Redesigning a minibinder against Campylobacter cytochrome c553

A cysteine from the CXXCH heme-attachment motif is the most distinctive residue of this site on the target, the periplasmic monoheme cytochrome c553 of Campylobacter. Facing it is a 75-residue minibinder. All structures and binding effects described here are computed, not measured.

Target sequence: MKKIIFFVTAIALGSSLYAADGAEIYKKCNACHGQYADAKYANKVPPLVSVSKEDRLKALEGYKAGTANLYGMGGVMKAQMMKLSMDDIKAVNDFIETLK

Starting binder: GNEEITDKDLEEIYEVLKDLVEEVKNGDKSERLINSIRFLIIMLRDLAEEKGTEKGKKIIRKVDKLEKEFEKALQ

This is the structural model for those sequences.
Amino acid sequence: MKKIIFFVTAIALGSSLYAADGAEIYKKCNACHGQYADAKYANKVPPLVSVSKEDRLKALEGYKAGTANLYGMGGVMKAQMMKLSMDDIKAVNDFIETLK
Amino acid sequence: GNEEITDKDLEEIYEVLKDLVEEVKNGDKSERLINSIRFLIIMLRDLAEEKGTEKGKKIIRKVDKLEKEFEKALQ
């Protein structure tokens, strides 16, 4: 009885631990794009908050697929996006939208 | 799409990094630039080690040299 209740509780908590966390994911983006996603990077990459949510999602997806090379940053951004699932990309894009 | 890092990708990342270090040599000491260069050095070294190709090994040697140039430019 105690073991069954404990395992059920652990499974439920484990499920919520797998939810994508856009704010946590964004910590890795801060070095280049700024804490509030408002930095212009390398004098050519526009602030992430200045790009529409839809266009930003398309760019992130393109970077992950290796088909985008916006601003000459394709290799760098591909390396970042490859570590992320599509759910992660949606979550970080949603988080960036909250910083506008 | 292609979801693995290629040797060409490693070279492209290195060229970006080289250009950023050149900006530091030219006097740009902004914290964001400096922190991003440190991040990219670690990332590129890790990616090149994971691939384990001869091109990756050459990239690691070039990154080691570039890191020394970067740190010198900060002094």

In the binder's N-terminal loop, the backbone of E4 hydrogen-bonds to target K78, and I5 rests on target A79 and M82. Binder helix 1 pairs D9 with target K78 and lays I13 and V16 across target M73, G75 and V76. Helix 2 sets R32 and S36 against target C32, A39 and Y41, while its F39, L40 and M43 meet target Q80, V76 and A79, respectively.

Each mutant is built from, and compared with, the best design so far, called the template.

The first substitution, N2Q, lengthens a binder loop residue that only grazes target K64, A65, G66 and K78. With N2Q present, the binder's predicted hold on the target stays about the same. The glutamine just brushes target A65 and K78, so its extra reach seems to offer little.

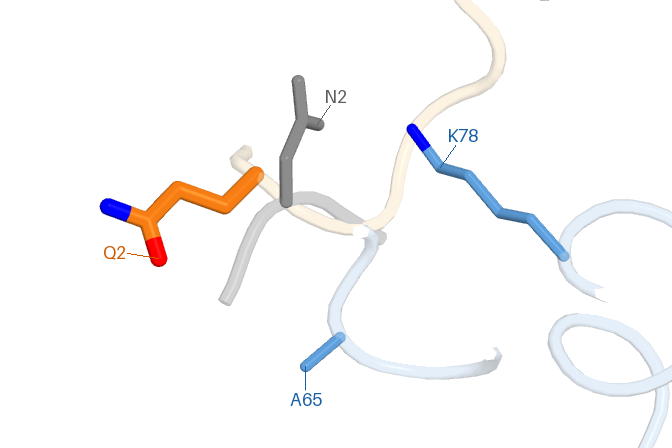
N2Q near target A65 and K78, with the old side chain gray, the new one orange and target residues blue. Throughout, dashed lines are the polar contacts of just the one model drawn; the text counts only contacts that most of the models share.

N2H replaces the same loosely engaged asparagine with an imidazole ring. Set against the template, this mutant is predicted to roughly match it. The histidine finds no lasting contact, suggesting that position 2 contributes little.

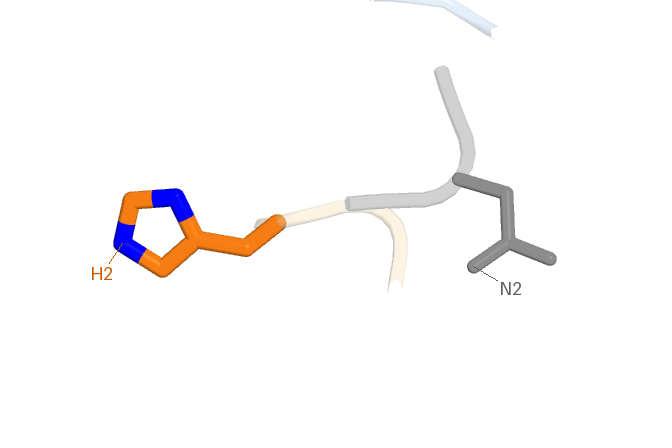
N2H, with the old binder laid onto the new pose.

R32F puts an aromatic ring in binder helix 2, where arginine lies against target C32 and A39. According to the structural model, it decreases binding. The phenylalanine keeps both partners and adds target A31 and Y41, while binder F39 also reaches target A31. These gains do not explain the decline: more contact need not mean a better design.

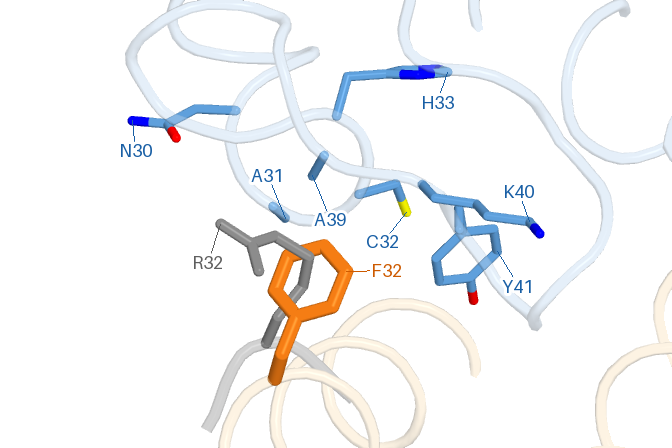
R32F among target A31, C32, A39 and Y41.

S36P changes a helix 2 serine that touches target Y41 and hydrogen-bonds to it. With proline there, the binder's hold is expected to loosen. The mutant cannot be placed reliably on the target, so its contacts are unknown. Proline lacks the hydroxyl and tends to distort helices, and either could be responsible.

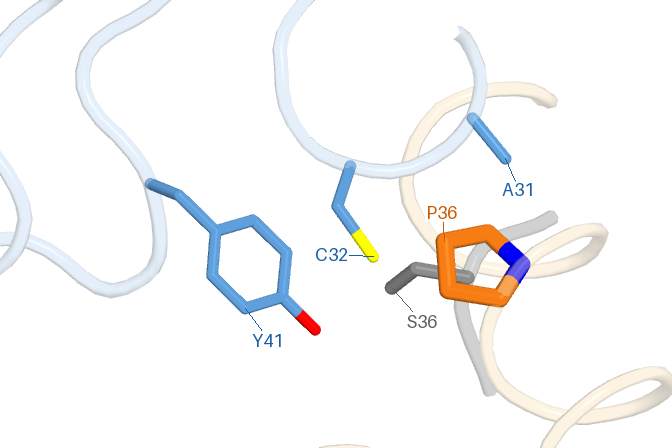
S36P with target A31, C32 and Y41.

I5F enlarges the binder loop residue resting on target A79 and M82. Its computed standing is about level with the template's. The ring retains both contacts and reaches target K78 as well, so either hydrophobic side chain appears to serve here.

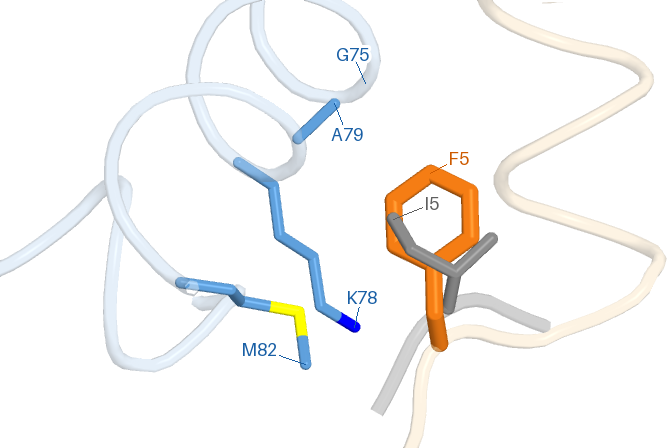
I5F beside target K78, A79 and M82.

L20D brings a charge to helix 1, replacing a leucine that only skims target Y41 and A42. In the model, binding is essentially unaffected. The aspartate hydrogen-bonds to target Y41, but binder S36 loses its own bond to that tyrosine, and binder R32 leaves target C32. The gain and the losses may cancel.

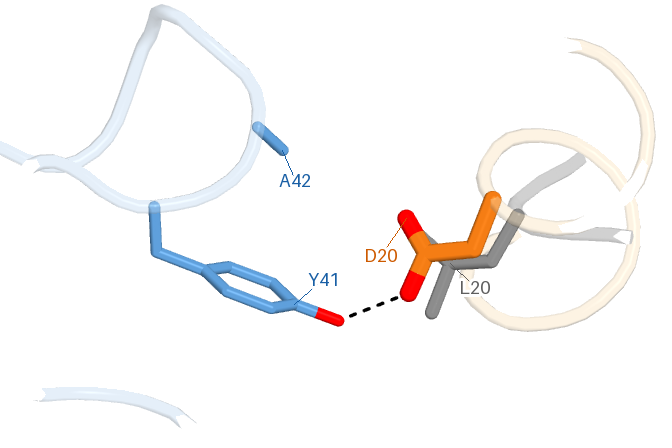
L20D near target Y41 and A42.

E3F swaps a loop glutamate, in marginal contact with target K64 and M82, for phenylalanine. With this substitution, the predicted hold remains much as it was. The ring settles on target A65, probably too small a surface to matter.

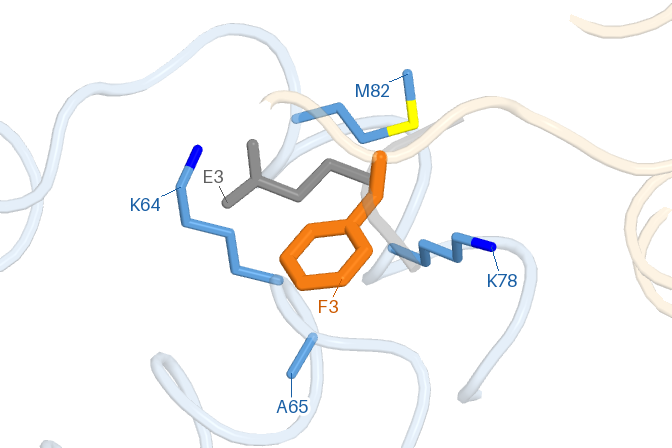
E3F with target K64, A65, K78 and M82.

D9Y replaces the helix 1 aspartate that lies against target K78 and forms a salt bridge with it. The mutant is predicted to underperform the template. Tyrosine still touches the lysine and hydrogen-bonds to the backbone of target G66, but the salt bridge disappears, along with the backbone bond from binder E4 to target K78. The new bond apparently cannot repay those losses.

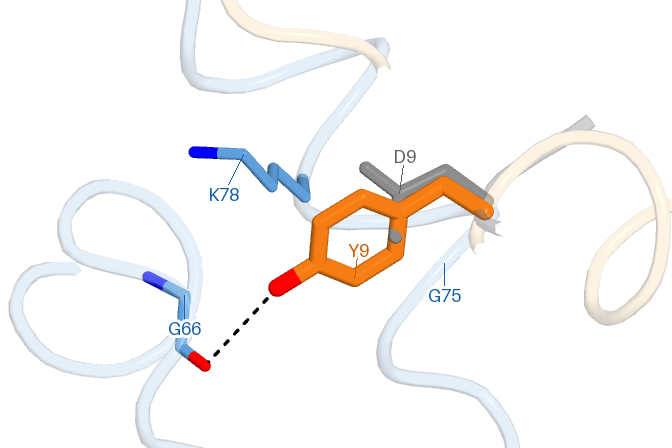
D9Y beside target G66, G75 and K78.

R32W puts the largest aromatic side chain in place of the arginine on target C32 and A39. The structural model indicates decreased binding. Tryptophan keeps those contacts and adds target Y41, while binder L20 meets target A42. As with phenylalanine, the contacts offer no explanation, though a bulky, rigid ring may suit this spot poorly.

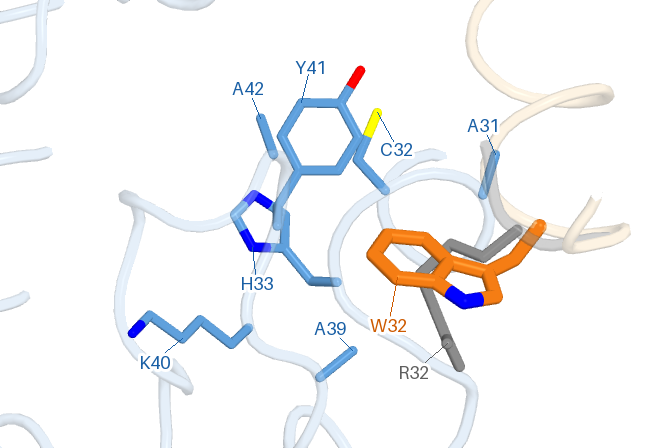
R32W among target C32, A39, Y41 and A42.

R32D shortens that same side chain over target C32 and A39 and reverses its charge. Once aspartate is present, the hold is predicted to weaken. No dependable arrangement of the complex emerges, so it is only a guess that a short acid covers this surface badly.

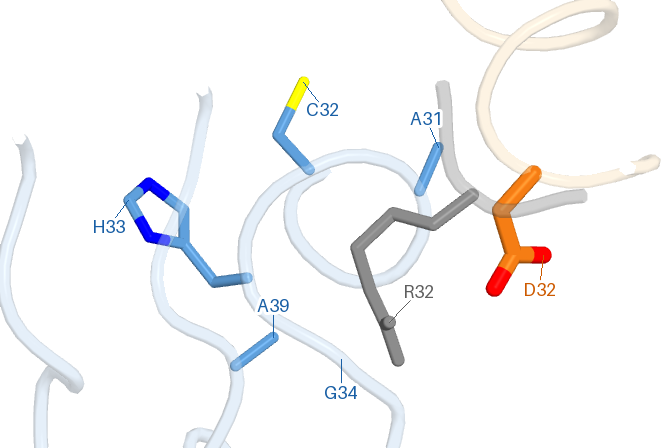
R32D with target A31, C32, H33 and A39.

S36Q exchanges the serine bonded to target Y41 for a longer polar residue. In computed standing, it falls below the template. Glutamine touches target C32 and Y41 without making the hydrogen bond, and binder R32 loses contact with target C32. Together with the proline result, this suggests that a small, helix-compatible side chain fits best.

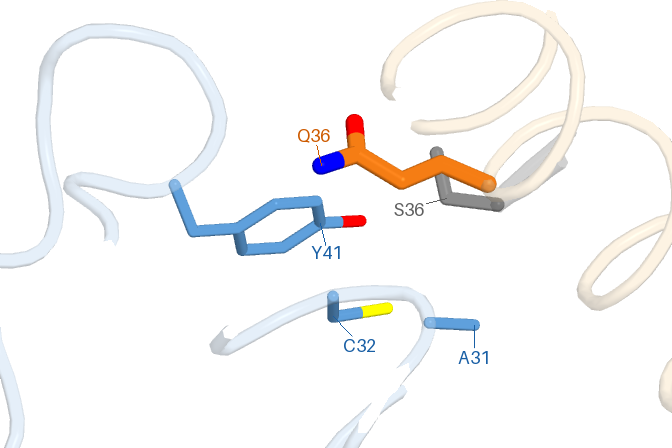
S36Q beside target A31, C32 and Y41.

R32L offers target C32 and A39 an uncharged aliphatic side chain in place of arginine. According to the model, binding is about unchanged. Leucine keeps only the cysteine contact, while binder F39 gains target A31. The positive charge thus seems dispensable, with leucine perhaps standing in for arginine's hydrocarbon stem.

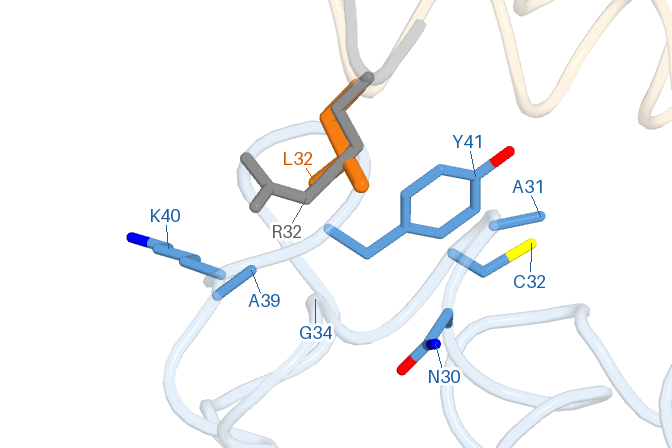
R32L among target A31, C32, A39 and Y41.

E4Y alters the loop glutamate that holds target K78 only through a backbone hydrogen bond. Provided E4Y is present, the binder's hold is predicted to tighten greatly. The backbone bond remains, while the tyrosine hydroxyl hydrogen-bonds to the backbones of target K64 and K78 and the ring lies against target K78 and M82. That methionine also trades binder I5 for binder L47. Tyrosine probably suits this spot because it covers nonpolar surface and satisfies backbone polar groups at once. This mutant becomes the template.

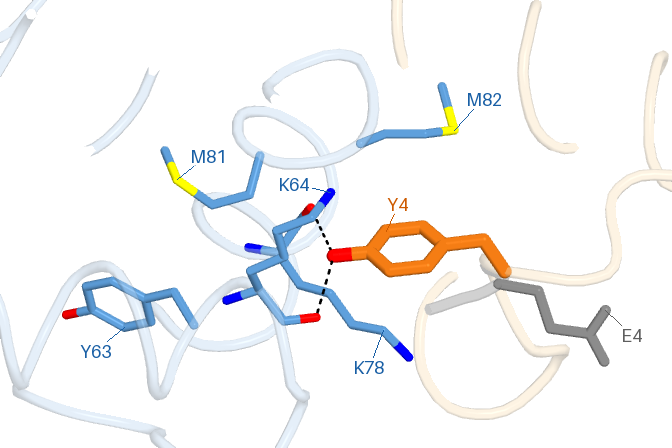
E4Y among target Y63, K64, K78, M81 and M82.

Y4P replaces that tyrosine, engaged with target K64, K78 and M82, with a residue that stiffens loops. Against the new template, it is predicted to fall far short. Only the bond from its own backbone to target K78 survives, and target M82 switches from binder L47 back to I5. Stiffness appears to be no substitute for the tyrosine's contacts.

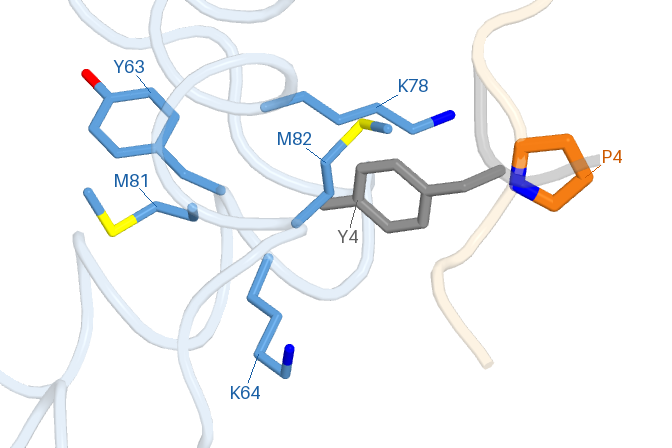
Y4P with target K64, K78 and M82.

Y4I trades the same tyrosine for a branched hydrophobic side chain. The model shows a large decrease in binding. Like proline, isoleucine keeps just the backbone bond to target K78, and target M82 again passes from binder L47 to I5. Hydrophobicity alone seems insufficient, although neither mutant separates the value of the ring from that of its hydroxyl.

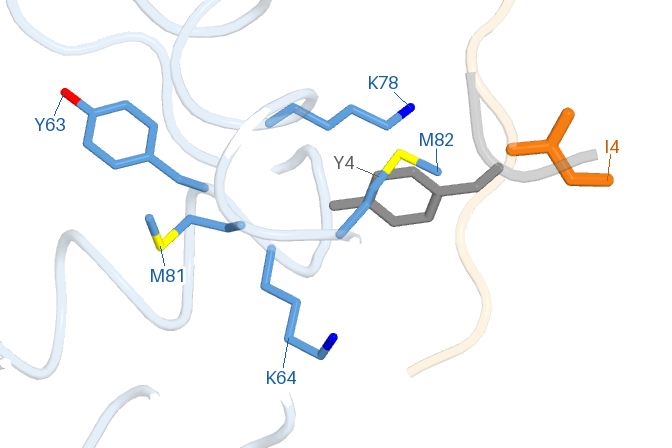
Y4I with target K64, K78 and M82.

I13L moves the branch point of a helix 1 side chain that sits on target G75 and V76. With leucine there, the hold is expected to loosen. It still touches target V76 but loses G75. Glycine has no side chain to meet a partner halfway, so covering it probably depends on the exact shape of the binder residue.

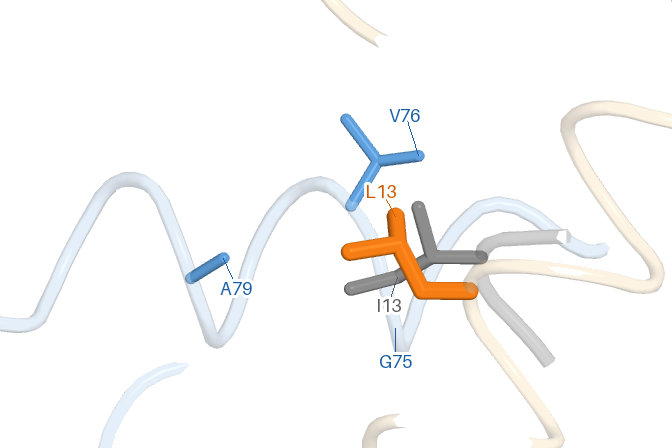
I13L beside target G75, V76 and A79.

E12N shortens and neutralizes a helix 1 glutamate that scarcely reaches target G75. This mutant is predicted to outperform the template. Asparagine nestles against that glycine and hydrogen-bonds to its backbone, and binder I5 regains target M82. An amide can donate a hydrogen bond where a carboxylate cannot, which may explain the better fit to exposed backbone. E12N joins E4Y in the template.

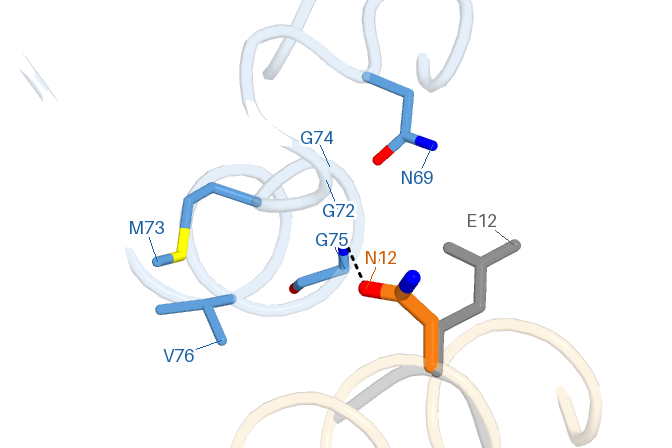
E12N near target M73, G74, G75 and V76.

Y4P is now made alongside N12, again removing the tyrosine that engages target K64, K78 and M82. According to the structural model, it decreases binding. Proline retains only the backbone bond, and binder L47 loses target M82, though binder I5 picks up target K78. The tyrosine appears to matter in this background too.

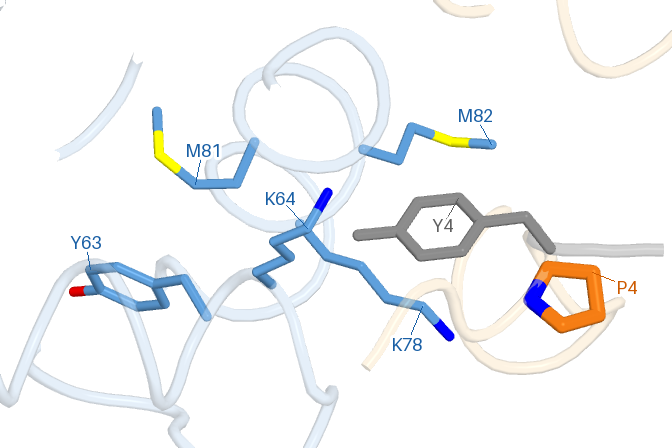
Y4P in the N12 binder, with target K64, K78 and M82.

D9L puts a nonpolar residue of similar shape in place of the aspartate paired with target K78. With D9L present, the predicted hold loosens sharply. Leucine touches target G75 and K78 but cannot form the salt bridge, and binder Y4 loses its hydrogen bonds to target K64 and K78. Since D9Y also disturbs position 4, the aspartate may steady the lysine and the neighboring binder loop together.

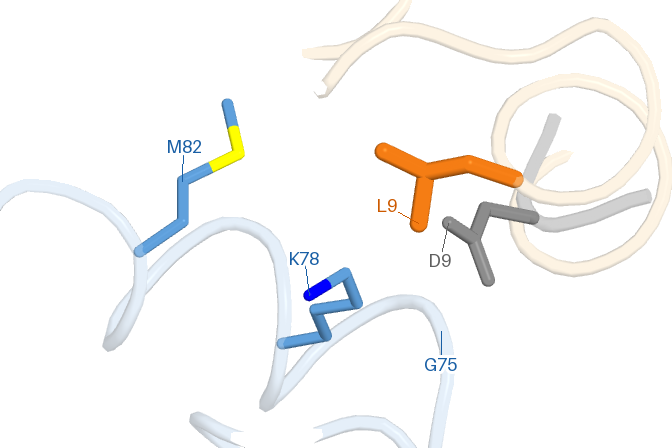
D9L beside target G75, K78 and M82.

The best design overall carries E4Y and E12N. It is predicted to bind far better than the starting binder, and its interface is modelled with confidence.

Final binder: GNEYITDKDLENIYEVLKDLVEEVKNGDKSERLINSIRFLIIMLRDLAEEKGTEKGKKIIRKVDKLEKEFEKALQ

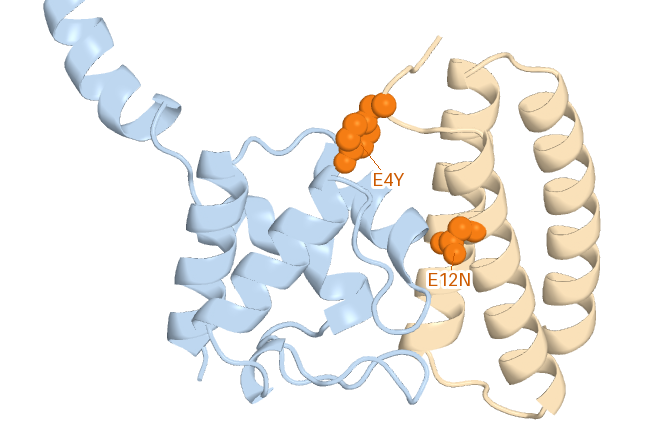
The final complex, with the target pale blue, the binder pale orange, and binder side chains Y4 and N12 as orange spheres.

The predictions favor a binder that surrounds target K78 and hydrogen-bonds to the nearby target backbone. That calls for tyrosine at binder position 4, with its ring on target K78 and M82, and aspartate at 9 for the salt bridge. Over target G75, they favor a short neutral amide at binder position 12 and isoleucine at 13. On helix 2, they favor a small serine at 36, facing target Y41, and arginine or leucine at 32, facing target C32. Binder position 5 accepts isoleucine or phenylalanine, while V16, F39, L40, M43 and L47 supply hydrophobic contacts whose alternatives remain untested.

The substitutions tried at binder positions 2, 3 and 20 make little predicted difference. Those to avoid are proline or isoleucine at 4, loss of the acid at 9, leucine at 13, aromatic rings or aspartate at 32, and proline or glutamine at 36.